# Designing a minibinder for a Bacteroidota shikimate kinase

Target sequence: MAKVFLIGMMGVGKSHWCKKWANKLKTGHYDLDSLIEIYEEATIPEIFAEKGEAYFRKKETEVLKWFGEKKSFVLATGGGTACFGKNMQWMNTNGITIWLDEPLDILVGRLKLQKEHRPLIKNLSNEELRSFLENKLEERKPFYSQSQYRLFGDEISNKSFEMLINAGHSR

Starting binder: MTKEEIINMYDEETRIAFVLFATIFMGEEPTEEDIENSSEISNKRFDKILKERGAEFVLRMLNALQ

Computed backbone of the complex, before any changes:
Amino acid sequence: MAKVFLIGMMGVGKSHWCKKWANKLKTGHYDLDSLIEIYEEATIPEIFAEKGEAYFRKKETEVLKWFGEKKSFVLATGGGTACFGKNMQWMNTNGITIWLDEPLDILVGRLKLQKEHRPLIKNLSNEELRSFLENKLEERKPFYSQSQYRLFGDEISNKSFEMLINAGHSR
Amino acid sequence: MTKEEIINMYDEETRIAFVLFATIFMGEEPTEEDIENSSEISNKRFDKILKERGAEFVLRMLNALQ
């Protein structure tokens, strides 16, 4: 039984790997932003516009801490989740934290294909998108780097996850 | 869709998770009654959420917490 938190920028594939690794552990997979959106019956941009960021961050922490009651899961966190309050410290105390890290060019390439579904980047040129991602990553790195484990590029794989989980259980 | 039909679609653990999640998300603290009755048709908090938010909402949350 394992409690796993996936951390990283938009476009790194947190939802994809969350599902794959939860299936490998035979446990549930969850997406933090999706749970908030389903409960609020609104998208995150709508929540920000209607209720503000402070409201969203409070709900984000509340939903995150709810996972402390579960025995086993893989949770994909939002891109900013680790950066607010004591969320990063809480996750490190309550489970295994894995920073999924991709080269900036990979993120840009993936997100170009997804712009229409992401209001913050919808109207950005490719150069503006690259600068946006670079600035966000630089801002978030001090928090992401507090994760127990980092998987970069091709290290993001079922094999690496298995080795990591077996090492964690050894403790 | 009836409350009984919904209750029969999900296991007890999932129904308990839903009640606790919704309670905490509302900024409240779950009581022992919330836990004890969450698997039963007479659960007052489940009833309140079902009445206020509707069956579609409840089913989406239960599926997401499964």

All structures and binding outcomes here are computed predictions, not measurements.

## The binder's periphery and helix 3

The first design carries L59E. Leu59, in the binder's helix 4, makes no lasting contact with the target. As a result of the mutation, predicted affinity rises, and this design becomes the reference. Glu59 stays clear of the target too, so the contacts do not explain the gain.

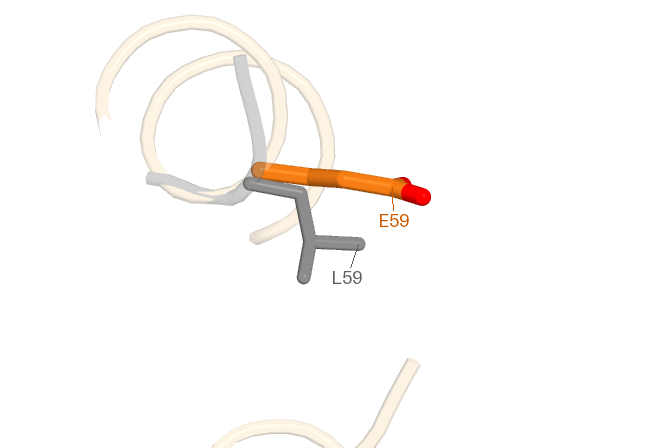
L59E, with no target residue near enough to draw; close-ups show old side chains in gray, new ones in orange and target residues in blue. Throughout, dashed lines are the polar contacts of just the one model drawn; some don't hold up in repeat predictions, and the text doesn't count them.

Next come G27A and R53N. The binder's Gly27 sits in a loop with no steady partner, while its Arg53, in helix 3, hydrogen-bonds to the backbone of target Tyr39 and forms a salt bridge with Glu41. Introduce both and you get a steep decline in predicted binding, with no reliable placement on the target. Asparagine is short and uncharged, so it cannot replace that salt bridge, but losing the loop glycine's flexibility could also matter.

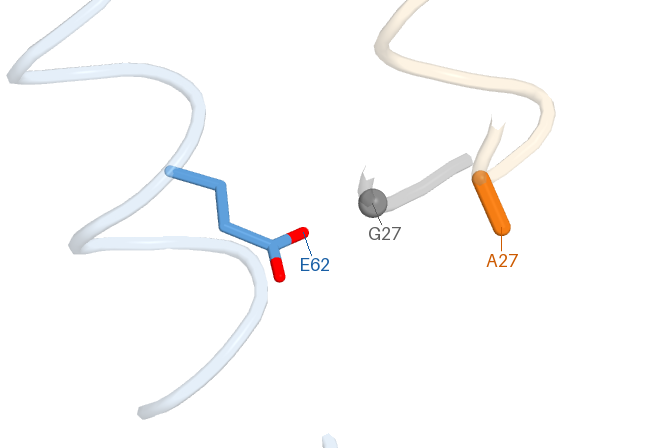
G27A near target Glu62, with the variant laid onto the earlier design's pose.

## The hydrophobic face of the binder's helices 2 and 4

A17M and F21I both fall in helix 2. The binder's Ala17 rests against target Trp66, and its Phe21 lies among target Leu35, Tyr39, Val63 and Trp66. The predicted binding outlook is negative. Met17 reaches target Tyr30 and Lys70 as well as Trp66, and binder Glu13 pairs with that lysine. But Ile21 touches only target Val63, and binder Leu65 loses Trp66. The added contacts probably fail to make up for the missing ring, though neither mutation is tested alone.

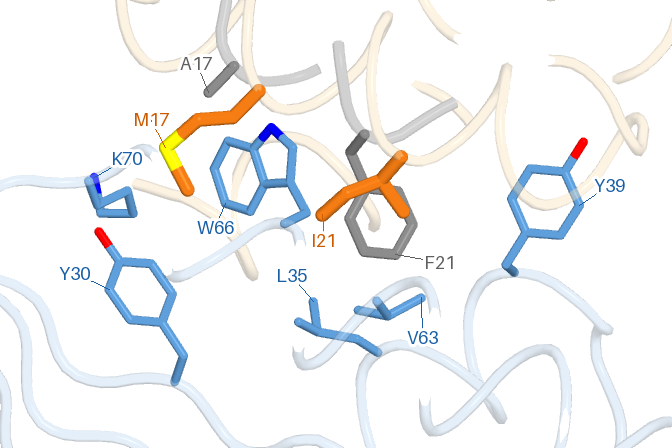
F21I and A17M with target Tyr30, Leu35, Tyr39, Val63, Trp66 and Lys70.

The next design combines F25R and L65I. The binder's Phe25, in helix 2, nestles against target Ile36, Tyr39, Glu40, Lys59 and Val63, and its backbone hydrogen-bonds to that lysine. Binder Leu65, in helix 4, meets target Leu35 and Trp66. This is likely a far poorer binder than the reference, and no trustworthy complex emerges. Burying a charge in place of the ring may be costly, and the β-branched isoleucine may fit its helix less well.

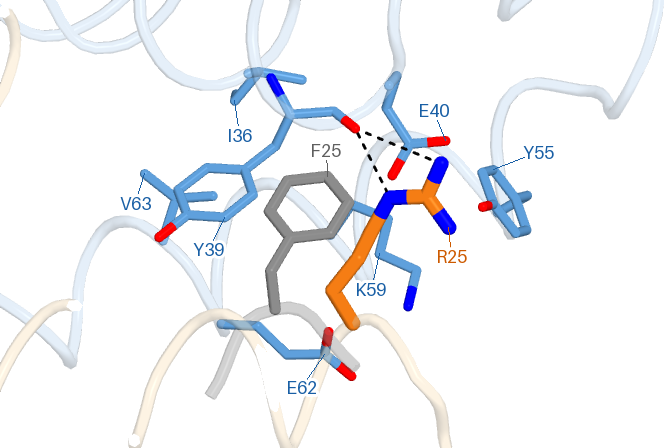
F25R with target Ile36, Tyr39, Glu40, Tyr55, Lys59, Glu62 and Val63.

T31S alters a binder loop residue with no regular contact, and the accompanying M61F replaces a helix 4 methionine lying against target Ile38 and Tyr39. The variant's predicted binding falls far short of the reference, and its position on the target is uncertain. I suspect a rigid ring cannot settle where flexible methionine does, but the loop mutation cannot be excluded.

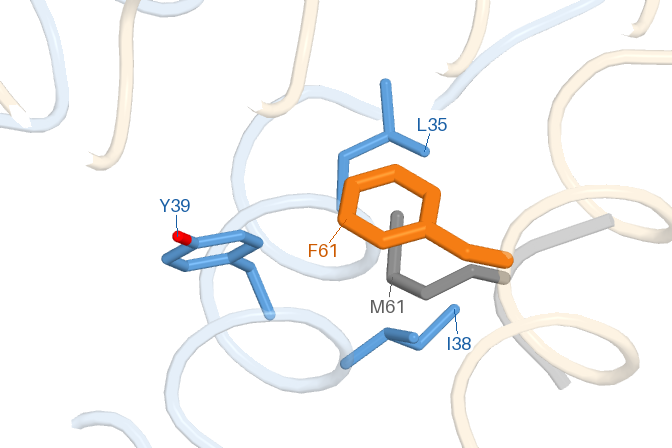
M61F with target Leu35, Ile38 and Tyr39.

F25L, M61V and A64L arrive together. They replace the binder's ring between target Ile36 and Val63, its methionine against Ile38 and Tyr39, and a helix 4 alanine that only grazes target Tyr30, Leu35 and Ile38. The combination greatly weakens predicted binding. Leu25 gains target Glu62 but loses Ile36, Glu40 and its packing against Lys59, while Val61 merely brushes Ile38. Leu64 does engage target Leu35 and Ile38, and binder Ala17 gains a backbone hydrogen bond to Trp66, but binder Leu65 lets go of Leu35. Shrinking two well-seated side chains probably outweighs the additions.

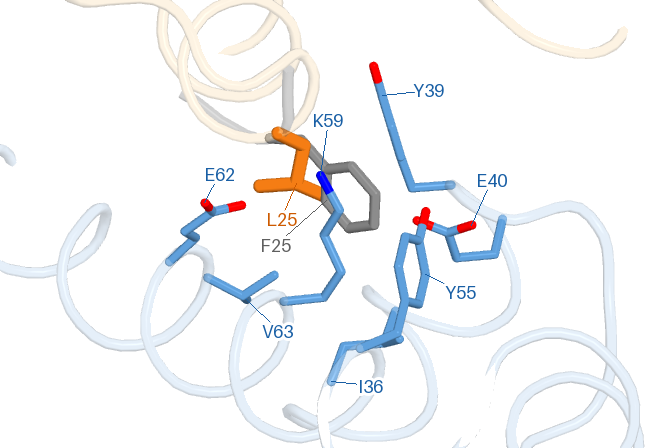
F25L with target Ile36, Tyr39, Glu40, Tyr55, Lys59, Glu62 and Val63.

N63S changes a helix 4 asparagine with no stable partner on the target. With this mutation, predicted affinity is neither gained nor lost, and the reference stands. Serine makes no contact either, which fits a position outside the interface.

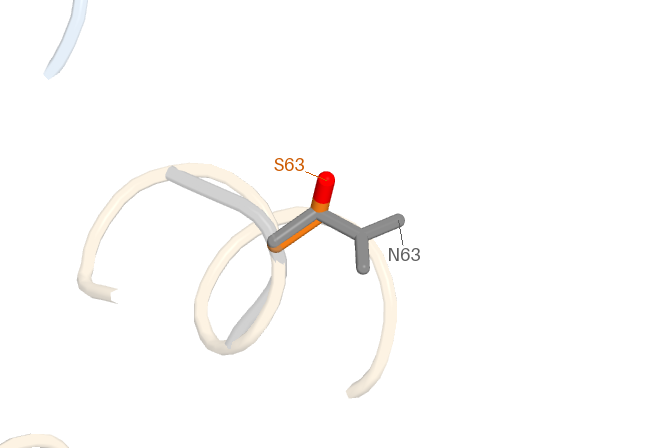
N63S, with no target residue close enough to draw.

F25I alone replaces the binder ring that spans target Ile36, Tyr39, Glu40, Lys59 and Val63. Introduce it and predicted binding declines. Ile25 keeps the backbone hydrogen bond and picks up target Glu62, but no longer reaches Ile36 or Glu40. Hydrophobicity alone seems insufficient in this setting, where an aromatic ring covers the site more fully.

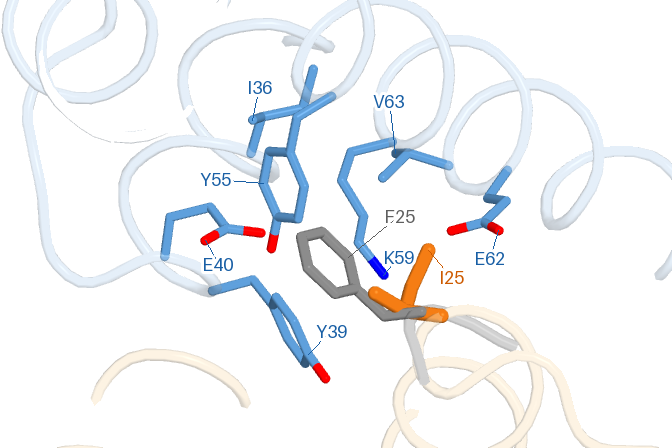
F25I with target Ile36, Tyr39, Glu40, Tyr55, Lys59, Glu62 and Val63.

F25G, R53H and L65M change that same ring, the binder arginine holding target Tyr39 and Glu41, and the binder leucine against target Leu35 and Trp66. The computed outlook is strongly negative, and no dependable binding arrangement is found. Glycine offers no side chain and tends to destabilize helices, while histidine lacks arginine's reach and steady charge. The damage cannot be assigned to any one mutation.

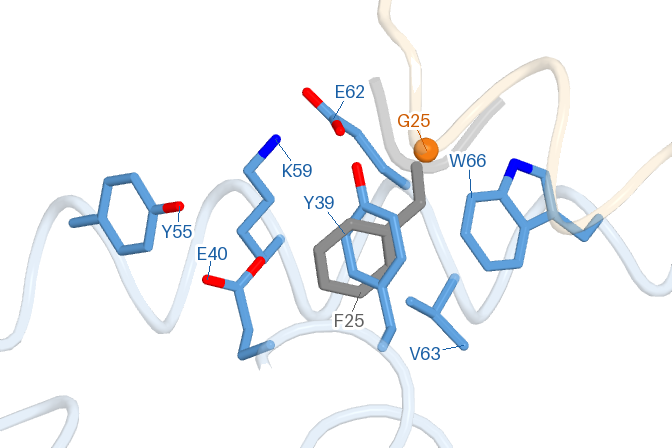
F25G with target Tyr39, Glu40, Tyr55, Lys59, Glu62, Val63 and Trp66.

## Around the edge of the contact patch

The next design pairs M26E with I35K. The binder's Met26, in helix 2, only skims target Tyr39 and Lys59, and its Ile35, in a loop, has no consistent contact. This is likely a better binder than the reference, and it takes over that role. Glu26 lies against target Tyr39 and hydrogen-bonds to it, and Lys35 forms a salt bridge with target Glu69, although binder Ala17 loses its contact with Trp66. Turning underused hydrophobic residues into polar partners plausibly explains the gain, but their shares are unknown.

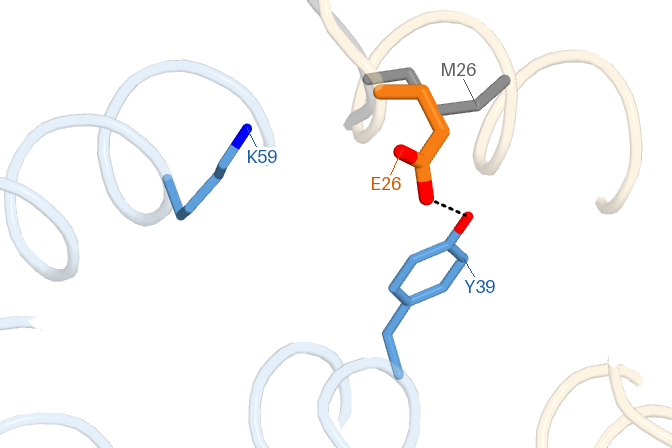
M26E with target Tyr39 and Lys59.

N43S sits in the binder's helix 3, where the asparagine does not engage the target. The variant's predicted binding parallels the reference, and it is not kept. The serine finds no partner either.

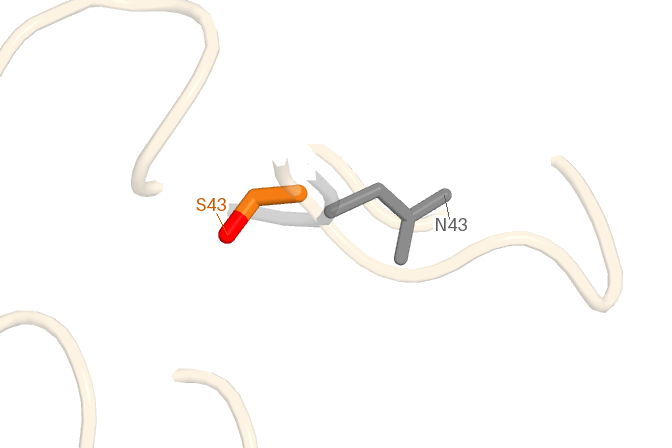
N43S, with no target residue within drawing range.

I7L swaps an isoleucine in the binder's helix 1, also free of steady target contact. It leaves predicted binding essentially unchanged and is set aside. Leu7 stays off the target, while binder Ala17 gains a backbone hydrogen bond to target Trp66 and binder Leu20 meets Trp66 and Glu69. Extra contacts in a model need not mean a better design.

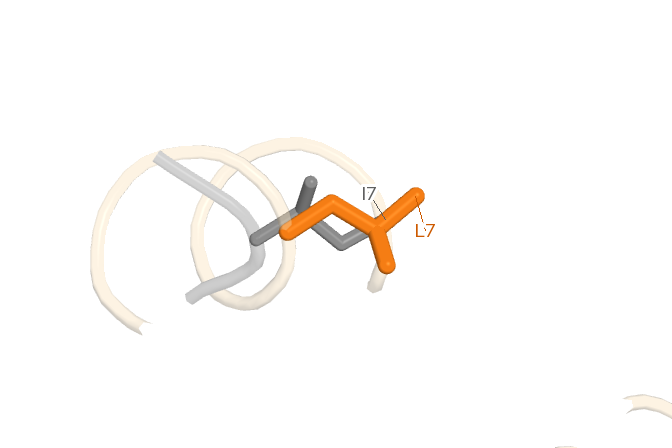
I7L, with no target residue near enough to show.

## The binder's helix 2 and its neighbours

A22I, F25I and R60F come as a set. The binder's Ala22 touches target Tyr39, Phe25 fills its site between target Ile36 and Val63, and Arg60, in helix 4, leans on target Ile38. Predicted affinity is neither gained nor lost, so the reference stays. Ile22 keeps Tyr39, Ile25 again misses Ile36 and Glu40, and Phe60 makes only glancing contact with Ile38. Elsewhere, binder Ala17 hydrogen-bonds to target Trp66, binder Ile24 reaches target Lys65, and binder Glu29 forms a salt bridge with that lysine. Since F25I alone hurt an earlier reference, its companions or the changed background may be compensating.

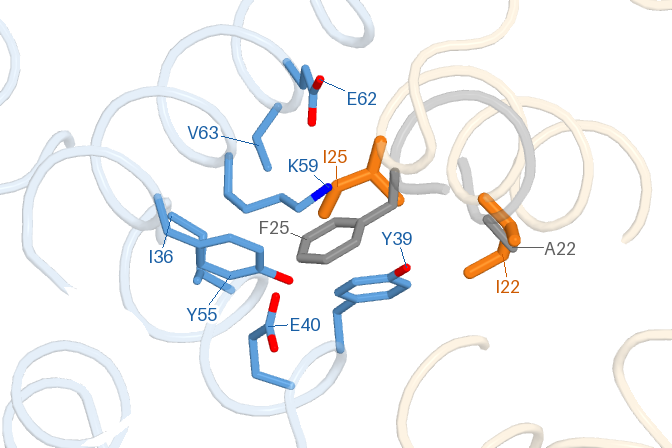
F25I and A22I with target Ile36, Tyr39, Glu40, Tyr55, Lys59, Glu62 and Val63.

I24F, F25W and R53L replace the binder's isoleucine against target Trp66, the neighbouring ring, and the arginine bound to target Tyr39 and Glu41. Introduce them and you get a large drop in predicted binding, with no credible docked structure. Leucine can make neither of arginine's polar interactions, and adjacent enlarged side chains may crowd the interface.

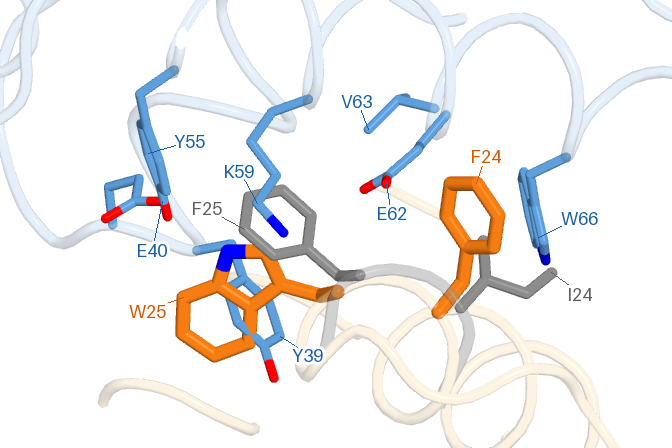
F25W and I24F, with the variant laid onto the earlier design's pose, beside target Tyr39, Glu40, Tyr55, Lys59, Glu62, Val63 and Trp66.

Another design combines E12L and T23I in helix 2 with N63S in helix 4. None of the original residues holds a contact with the target. The predicted outlook is positive, and this becomes the reference. The new side chains also stay off the target, but binder Ala17 gains a backbone hydrogen bond to target Trp66 and binder Ile24 meets target Lys65. Both contacts have appeared without any gain, so they are not a sufficient explanation. N63S was neutral alone, which hints at an indirect effect of the helix 2 mutations.

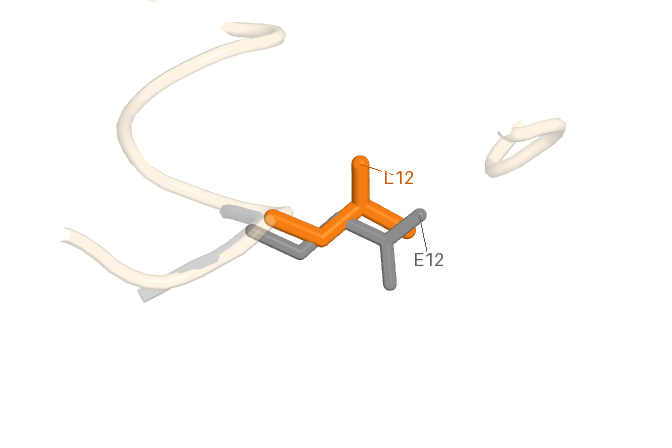
E12L, with no target residue close enough to draw.

F25W by itself enlarges the binder ring lying against target Ile36, Tyr39, Glu40, Lys59 and Val63. It is likely on par with the reference and is not adopted. Trp25 preserves the phenylalanine's contacts, backbone hydrogen bond included, but binder Glu26 loses its hold on target Tyr39. The site seems to accept a larger aromatic without rewarding it, so the earlier failure containing F25W probably involved I24F or R53L.

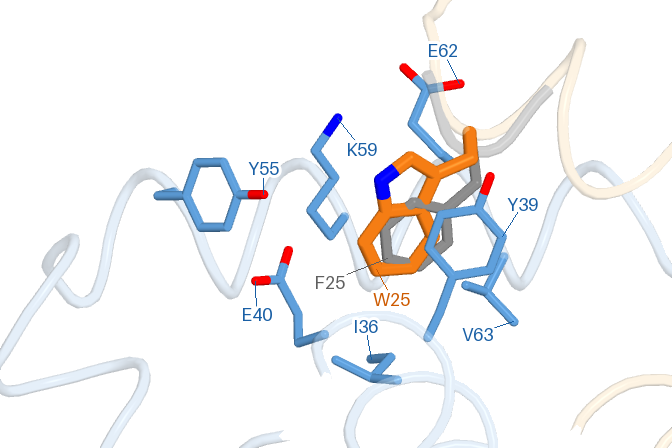
F25W with target Ile36, Tyr39, Glu40, Tyr55, Lys59, Glu62 and Val63.

## What the target's surface asks for

The best design carries E12L, T23I, M26E, I35K, L59E and N63S. It is predicted to bind far better than the starting binder, and its interface is modelled with confidence.

Final binder: MTKEEIINMYDLETRIAFVLFAIIFEGEEPTEEDKENSSEISNKRFDKILKERGAEFVERMLSALQ

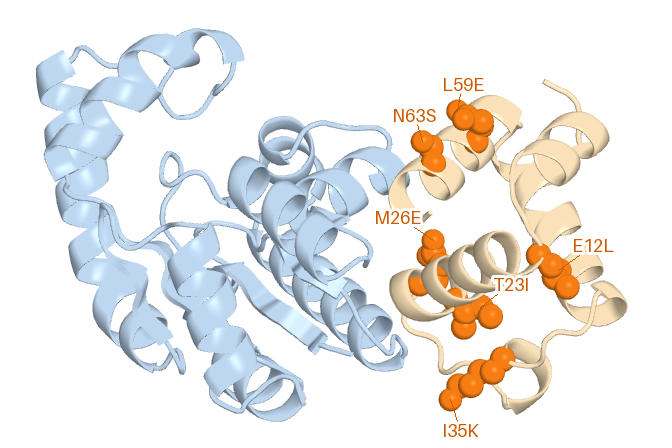
The final complex, with the target pale blue, the binder pale orange and side chains that differ from the start as orange spheres.

The predictions favor a hydrophobic face covering the target's helical patch of Leu35, Ile36, Ile38, Tyr39, Val63 and Trp66. On the binder, that means an aromatic at position 25, either phenylalanine or tryptophan, and probably phenylalanine at 21. Ile24, Phe57, Met61 and Leu65 complete the face, though none was varied alone.

Around it, the predictions favor polar partners: binder Arg53 for the target's Tyr39 backbone and Glu41, binder Glu26 for Tyr39, and binder Lys35 for Glu69. They argue against shrinking the central rings unless something compensates, and against putting a charge at position 25. Every design replacing the binder's Arg53, Met61 or Leu65 fared far worse in prediction, always with other mutations present, so these are best retained. Positions away from the target are worth exploring too, since some predicted gains arise there without any direct contact.